# Shaping a minibinder against HPr

The starting design is a helical minibinder of 75 residues, set against the phosphocarrier protein HPr from Planctomycetota. Every structure and binding effect described here is computed, not measured.

Target sequence: MPTRIKERQVSESSYEIEVEVRNPEGLHMRPAMQFVDLANTFDAEISVSNQDTTVDAKSIMQMTMLAATCGTRLTIRAEGVDARKAIDSLQELLDQIVSDVSSQSGVGQKDDG

Starting binder: SDDEEEFDIIFEELRYFMKKIKESGKNREAVKEYYRALAEKIERFAAEADEEYAEDFKKIKEHMKRYIDKILAAQ

Predicted starting complex, target first:
């Protein structure tokens, strides 16, 4: 099951998605490090928000401020040259690390149930 | 394993650390002491961890140092 709930183009070079954390352990330290490492490969400003807090997706220190436990909805926003590529890539990673499918499942699962 | 649990411990410690930095932002000595205490804990976890995990612990410590250096330089 994909984690993405919603996708929206906010402006010409700004995109956002909403995802739900569905794994029991949430976006804990090592998955968060994977997310930050991937975010740092894109030429875009990338932020992550819950209801109360917005943090820089390229900073592991700031990412710890998100208590992204199971059931938490996160908004990922990217703005810049690579914004769409960043959103697509980060969505794919989140499907692997915070979905309700086994956390060790491979990328590219079929979309039928 | 114990290494994954230790990462969760560090995650909570980093959250607490960030909260304290926010509250104590102009107190250079408090900021340095929080950094030293947590860095020592991370070093102990890295010394006992399998090689793969030890590298991750070292990365965390490097990120902490860069963050601390940045906020102290801004004062």
């Amino acid at each position: 099951m994909p984690t993405r709930i919603k996708e929206r183009q906010v402006s010409e070079s700004s995109y956002e998605i909403e995802v739900e954390v569905r794994n029991p352990e949430g976006l804990h330290m090592r998955p968060a490090m994977q997310f930050v490492d991937l975010a740092n490969t894109f030429d875009a400003e990338i932020s992550v928000s819950n209801q109360d807090t917005t943090v820089d997706a390229k900073s592991i220190m700031q990412m710890t401020m998100l208590a992204a436990t199971c059931g938490t909805r996160l908004t990922i926003r990217a703005e810049g040259v690579d914004a769409r590529k960043a959103i697509d890539s980060l969505q794919e990673l989140l499907d692997q690390i915070v979905s309700d499918v086994s956390s060790q499942s491979g990328v590219g699962q079929k979309d039928d149930g | 394993s114990d290494d994954e649990e230790e990462f969760d411990i560090i995650f909570e410690e980093l959250r607490y650390f960030m909260k304290k930095i926010k509250e104590s932002g102009k107190n250079r000595e408090a900021v340095k002491e929080y950094y030293r205490a947590l860095a020592e804990k991370i070093e102990r976890f890295a010394a006992e961890a399998d090689e793969e995990y030890a590298e991750d612990f070292k990365k965390i410590k490097e990120h902490m140092k860069r963050y601390i250096d940045k906020i102290l330089a801004a004062q």

The binder rests on its first and third helices. Its F7, F11, L14, F17, M18, I60, M64 and Y67 cover a largely nonpolar target patch built around M29, M33, M61 and T64. Binder E4, E52 and D56 form salt bridges with target R30. Each round modifies the parent, the best design so far.

## Round 1: D56F

Binder D56, on helix 3, pairs with target R30 and touches M33. Is predicted binding lower or higher after D56F?

Prediction: Lower. Phenylalanine lies against R30 but cannot offset its charge, and binder E52 and Y53 also lose hold of that arginine. Disturbing this polar cluster probably explains the decline. The parent stays.

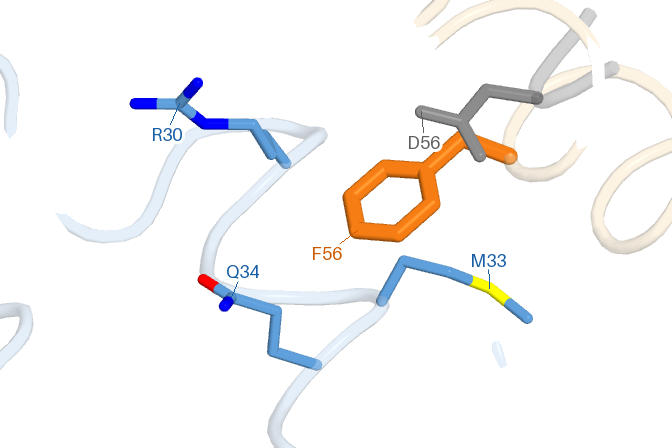
D56F with target R30, M33 and Q34; in close-ups, the old side chain is gray, the new one orange and the target's residues blue. Throughout, dashed lines are the polar contacts of just the one model drawn; only those that persist from model to model count as bonds in the text.

## Round 2: F11W + L38I

Binder F11, on helix 1, touches target H28, M29 and T64; L38, on helix 2, has no steady target contact. How does F11W + L38I rate for predicted binding?

Prediction: Beneficial, most likely. W11 keeps those contacts and adds target A32 and I60, while I38 stays off the interface. The larger ring plausibly fills the site better, though the substitutions are not tested separately. Both carry forward.

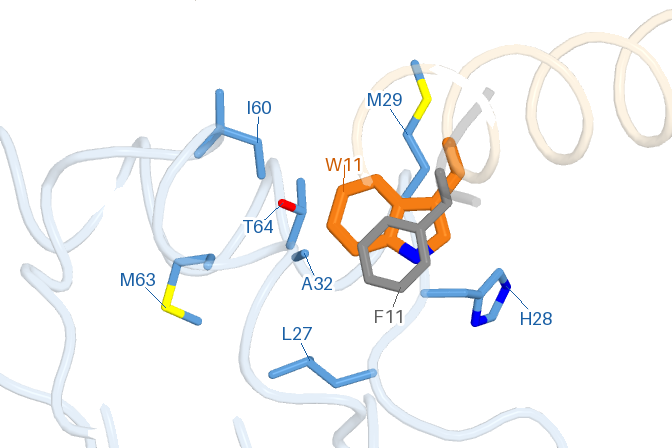
F11W with target L27, H28, M29, A32, I60, M63 and T64.

## Round 3: Y53D

Binder Y53, on helix 3, leans on target R30. Is there any binding penalty from Y53D?

Prediction: None; it's a bonus. D53 forms a salt bridge with R30, and binder L14 regains a contact with target M29. A smaller polar side chain may suit this spot better than a ring, whether or not charge is responsible. Y53D joins the parent.

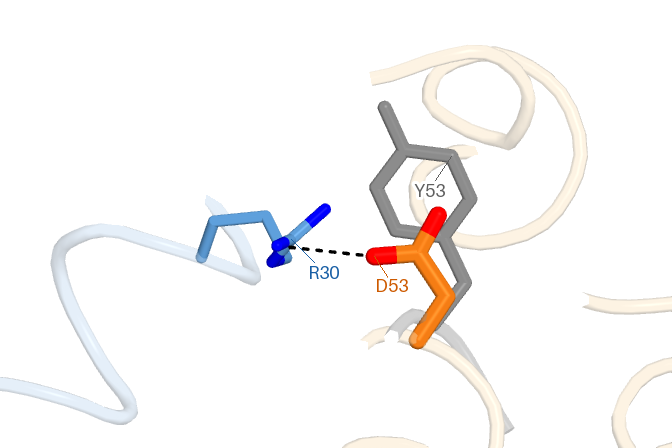
Y53D with target R30.

## Round 4: F7V

Binder F7, on helix 1, lies across target M29 and R30. What consequence does F7V have for binding?

Prediction: Binding becomes weaker. Valine touches M29 but no longer R30. It is probably too short to span both, and its early branching also suits helices poorly. F7 stays.

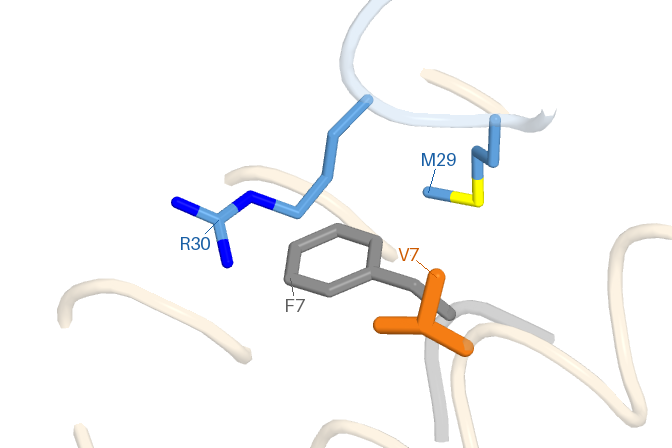
F7V with target M29 and R30.

## Round 5: D8N + L14F

On binder helix 1, D8 now only grazes target H28, while L14 meets target M29, M61 and T64. Is predicted binding lower or higher after D8N + L14F?

Prediction: Higher. N8 has no steady contact, F14 keeps all three partners, and binder I10 now reaches target M29. Aromatic rings pack well against flexible methionines, which may explain the gain, but removing the charge at position 8 could contribute. The parent takes both.

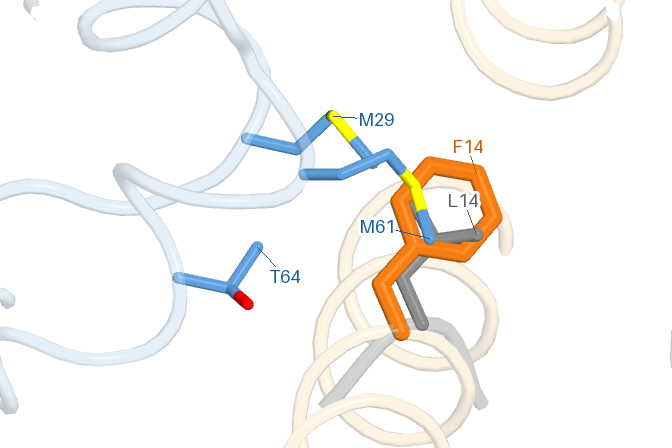
L14F with target M29, M61 and T64.

## Round 6: E6Q

Binder E6, on helix 1, makes no lasting contact with the target. How does E6Q rate for predicted binding?

Prediction: Neutral, most likely. Glutamine finds no partner either, so this charge seems to matter little. The parent is unchanged.

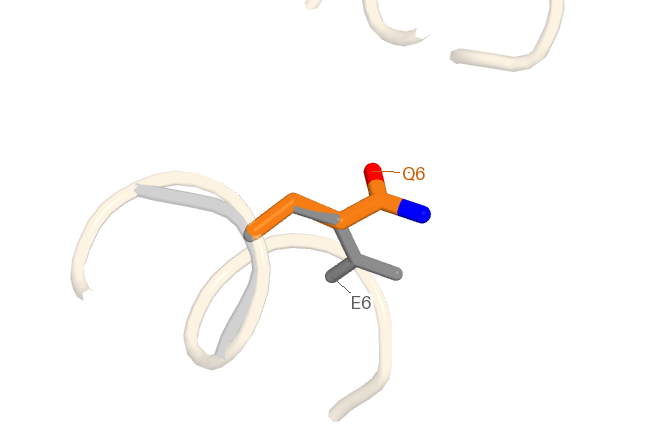
E6Q, with no target residue close enough to be drawn.

## Round 7: W11M

Binder W11 now touches target L27, H28, M29, A32 and T64. Is there any binding penalty from W11M?

Prediction: Yes, a penalty. Methionine loses L27 and A32, keeping only the partners that phenylalanine had. This substitution stands alone, so it supports the inference that tryptophan's breadth matters. W11 stays.

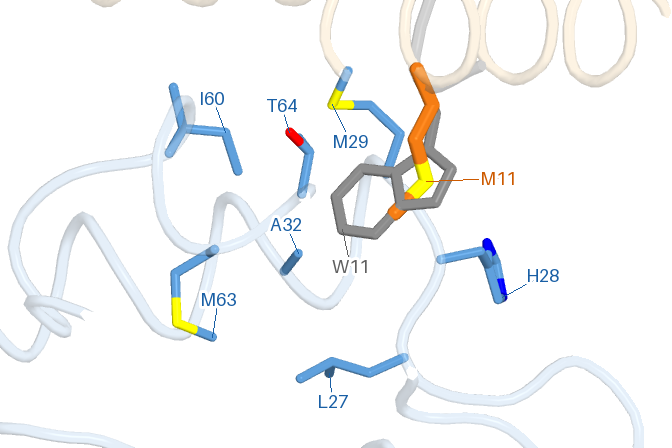
W11M with target L27, H28, M29, A32, I60, M63 and T64.

## Round 8: F7L

Binder F7 still spans target M29 and R30. What consequence does F7L have for binding?

Prediction: None; binding is about unchanged. Leucine reaches both residues, as valine could not, suggesting that reach matters more than aromaticity. Binder D53 loses its salt bridge to R30 without evident cost. The parent keeps F7.

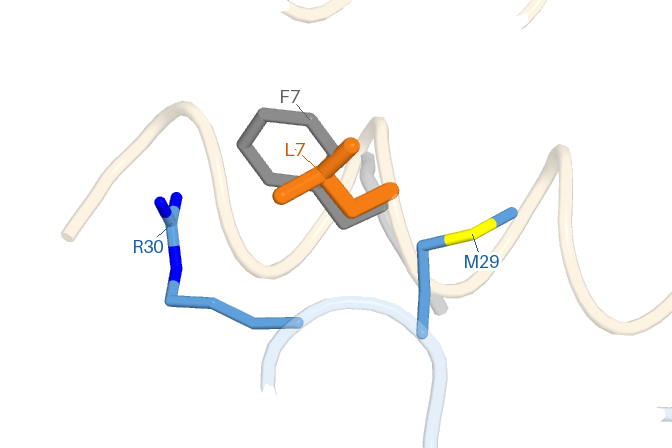
F7L with target M29 and R30.

## Round 9: K59I

Binder K59, on helix 3, now just brushes target M33 and D37. Is predicted binding lower or higher after K59I?

Prediction: Neither; essentially the same. Isoleucine settles against M33, but this contact may be too peripheral to help. K59 stays.

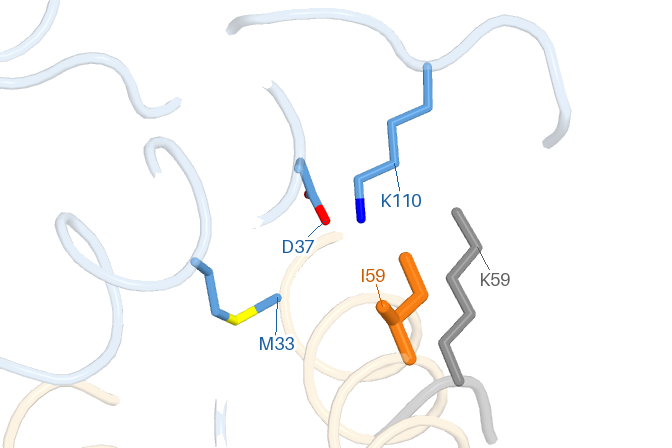
K59I with target M33, D37 and K110.

## Round 10: D53Q

Binder D53 pairs with target R30. How does D53Q rate for predicted binding?

Prediction: Neutral, most likely. Glutamine hardly reaches R30, yet does about as well. The earlier gain at this position may therefore owe more to removing tyrosine than to adding a salt bridge. D53 stays.

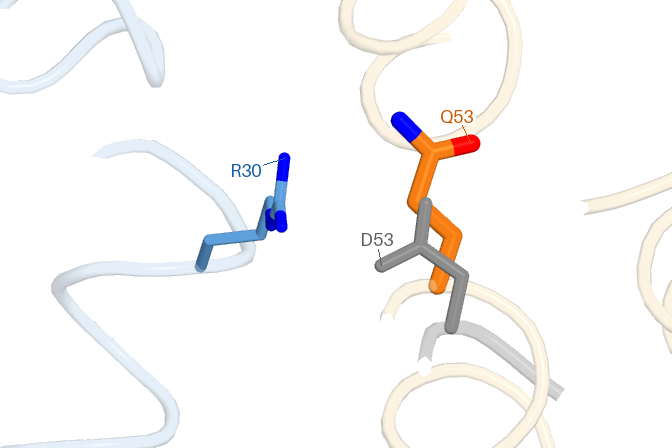
D53Q with target R30.

## Round 11: Y67F

Binder Y67, on helix 3, rests on target M61. Is there any binding penalty from Y67F?

Prediction: None, and no bonus either. Phenylalanine keeps the M61 contact, so the hydroxyl appears dispensable. The parent keeps Y67.

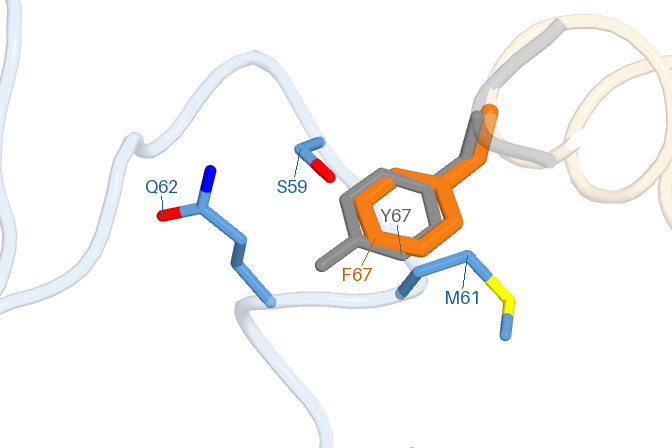
Y67F with target S59, M61 and Q62.

## Round 12: K19I + K32L

Neither binder K19, on helix 1, nor K32, on helix 2, steadily touches the target. What consequence does K19I + K32L have for binding?

Prediction: None; binding is about unchanged. I19 picks up target M65, L32 finds no partner, and binder F14 loses target T64. The gain and loss may offset each other. Neither substitution is kept.

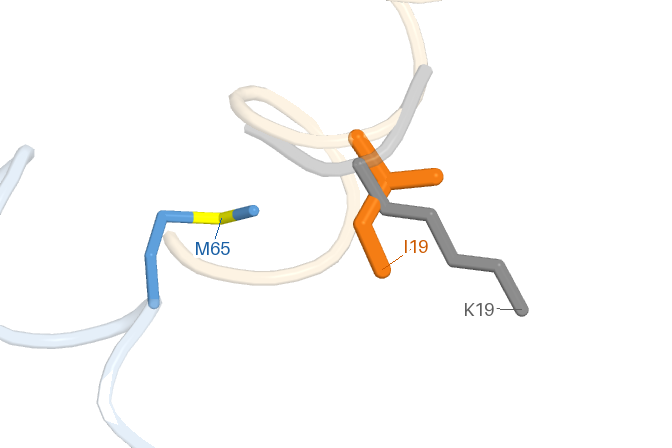
K19I with target M65.

## Round 13: I10A

Binder I10, on helix 1, sits against target M29. Is predicted binding lower or higher after I10A?

Prediction: Much lower. Alanine scarcely reaches M29, and binder H63 loses target M33. Binder W11 gains target I60 and M63, without rescuing the design. Removing bulk probably leaves a gap beside M29. I10 stays.

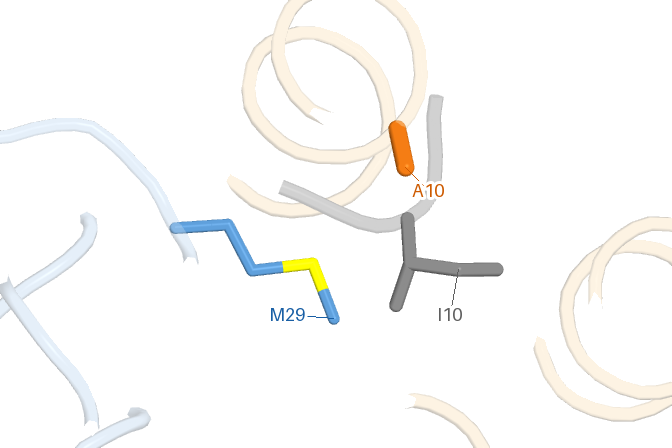
I10A with target M29.

## Round 14: E4R + D53N

Binder E4, on helix 1, and D53, on helix 3, both pair with target R30. How does E4R + D53N rate for predicted binding?

Prediction: Harmful, most likely. R4 pairs with target E25 instead, and N53 makes only glancing contact with R30. Losing both acids, or placing a positive charge near R30, could explain the decline; neither substitution is isolated. Both are dropped.

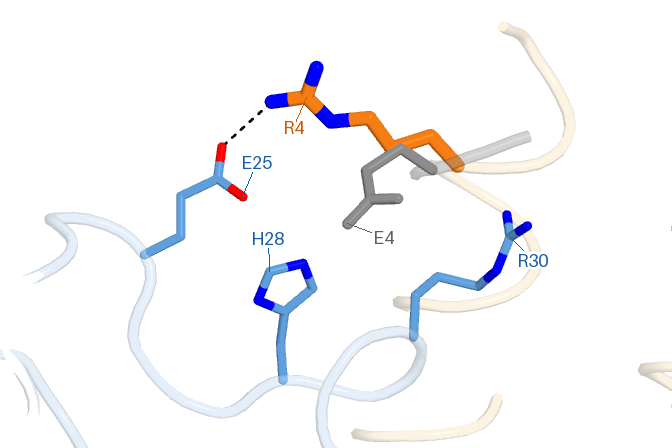
E4R with target E25, H28 and R30.

## Round 15: F14Y

Binder F14 nestles among target M29, M61 and T64. Is there any binding penalty from F14Y?

Prediction: Yes, a large penalty. Tyrosine keeps the same partners, and the small shifts elsewhere do not explain the drop. Its hydroxyl may be crowded, or buried without a hydrogen bond, in this nonpolar site. F14 stays.

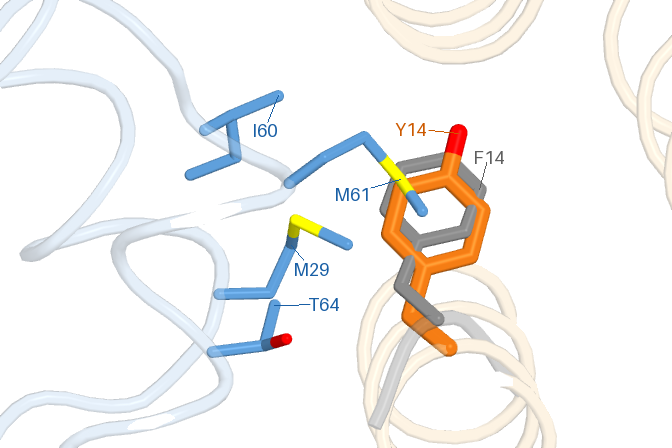
F14Y with target M29, I60, M61 and T64.

## Round 16: E4N + F7M

Binder E4 pairs with target R30, and F7 covers target M29 and R30. What consequence does E4N + F7M have for binding?

Prediction: None; binding is about unchanged. N4 has no steady contact, while methionine, like leucine, reaches both of F7's partners. The E4 salt bridge appears dispensable, at least in this combination. The parent stands.

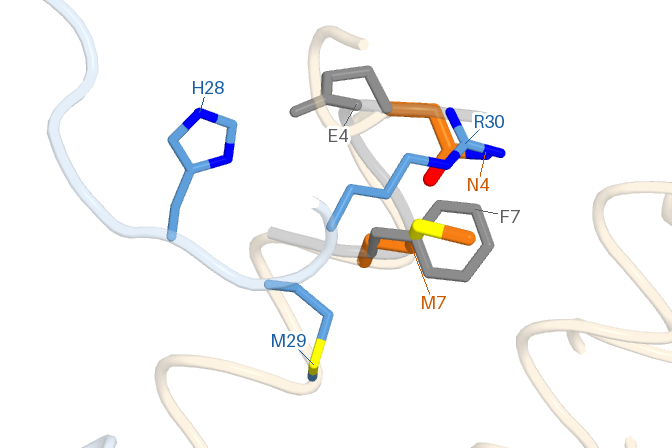
E4N + F7M with target H28, M29 and R30.

## The overall best design

The parent from round 5 is the best, carrying D8N + F11W + L14F + L38I + Y53D. It is predicted to bind far better than the start, with a confidently modelled interface.

Final binder: SDDEEEFNIIWEEFRYFMKKIKESGKNREAVKEYYRAIAEKIERFAAEADEEDAEDFKKIKEHMKRYIDKILAAQ

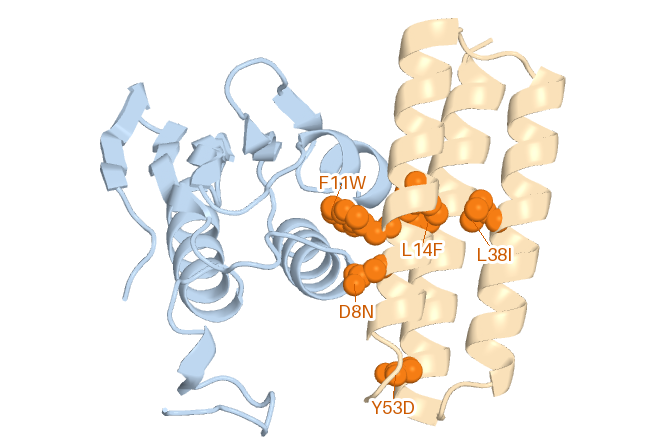
The whole final complex, with the target pale blue, the binder pale orange and the side chains that differ from the start as orange spheres.

## What this target wants

The predictions favor close nonpolar packing around target M29 and M61. On binder helix 1, that means a broad tryptophan at 11, phenylalanine at 14, isoleucine's bulk at 10, and enough reach at 7, where phenylalanine, leucine or methionine serves. Binder F17, M18, M64 and an aromatic ring at 67 cover target M61, while binder I60 covers target M29 and M33. Binder R15 hydrogen-bonds to the backbone of target T64, and binder H63 to target D37. Of these supporting positions, only 67 is varied.

Near target R30, the predictions favor polar side chains with some acidic character retained: aspartate or glutamine at binder 53, and aspartate over phenylalanine at 56. They disfavor valine at 7, methionine at 11, arginine at 4 combined with asparagine at 53, and especially alanine at 10 or tyrosine at 14. Extra nonpolar contacts at the rim bring no predicted gain.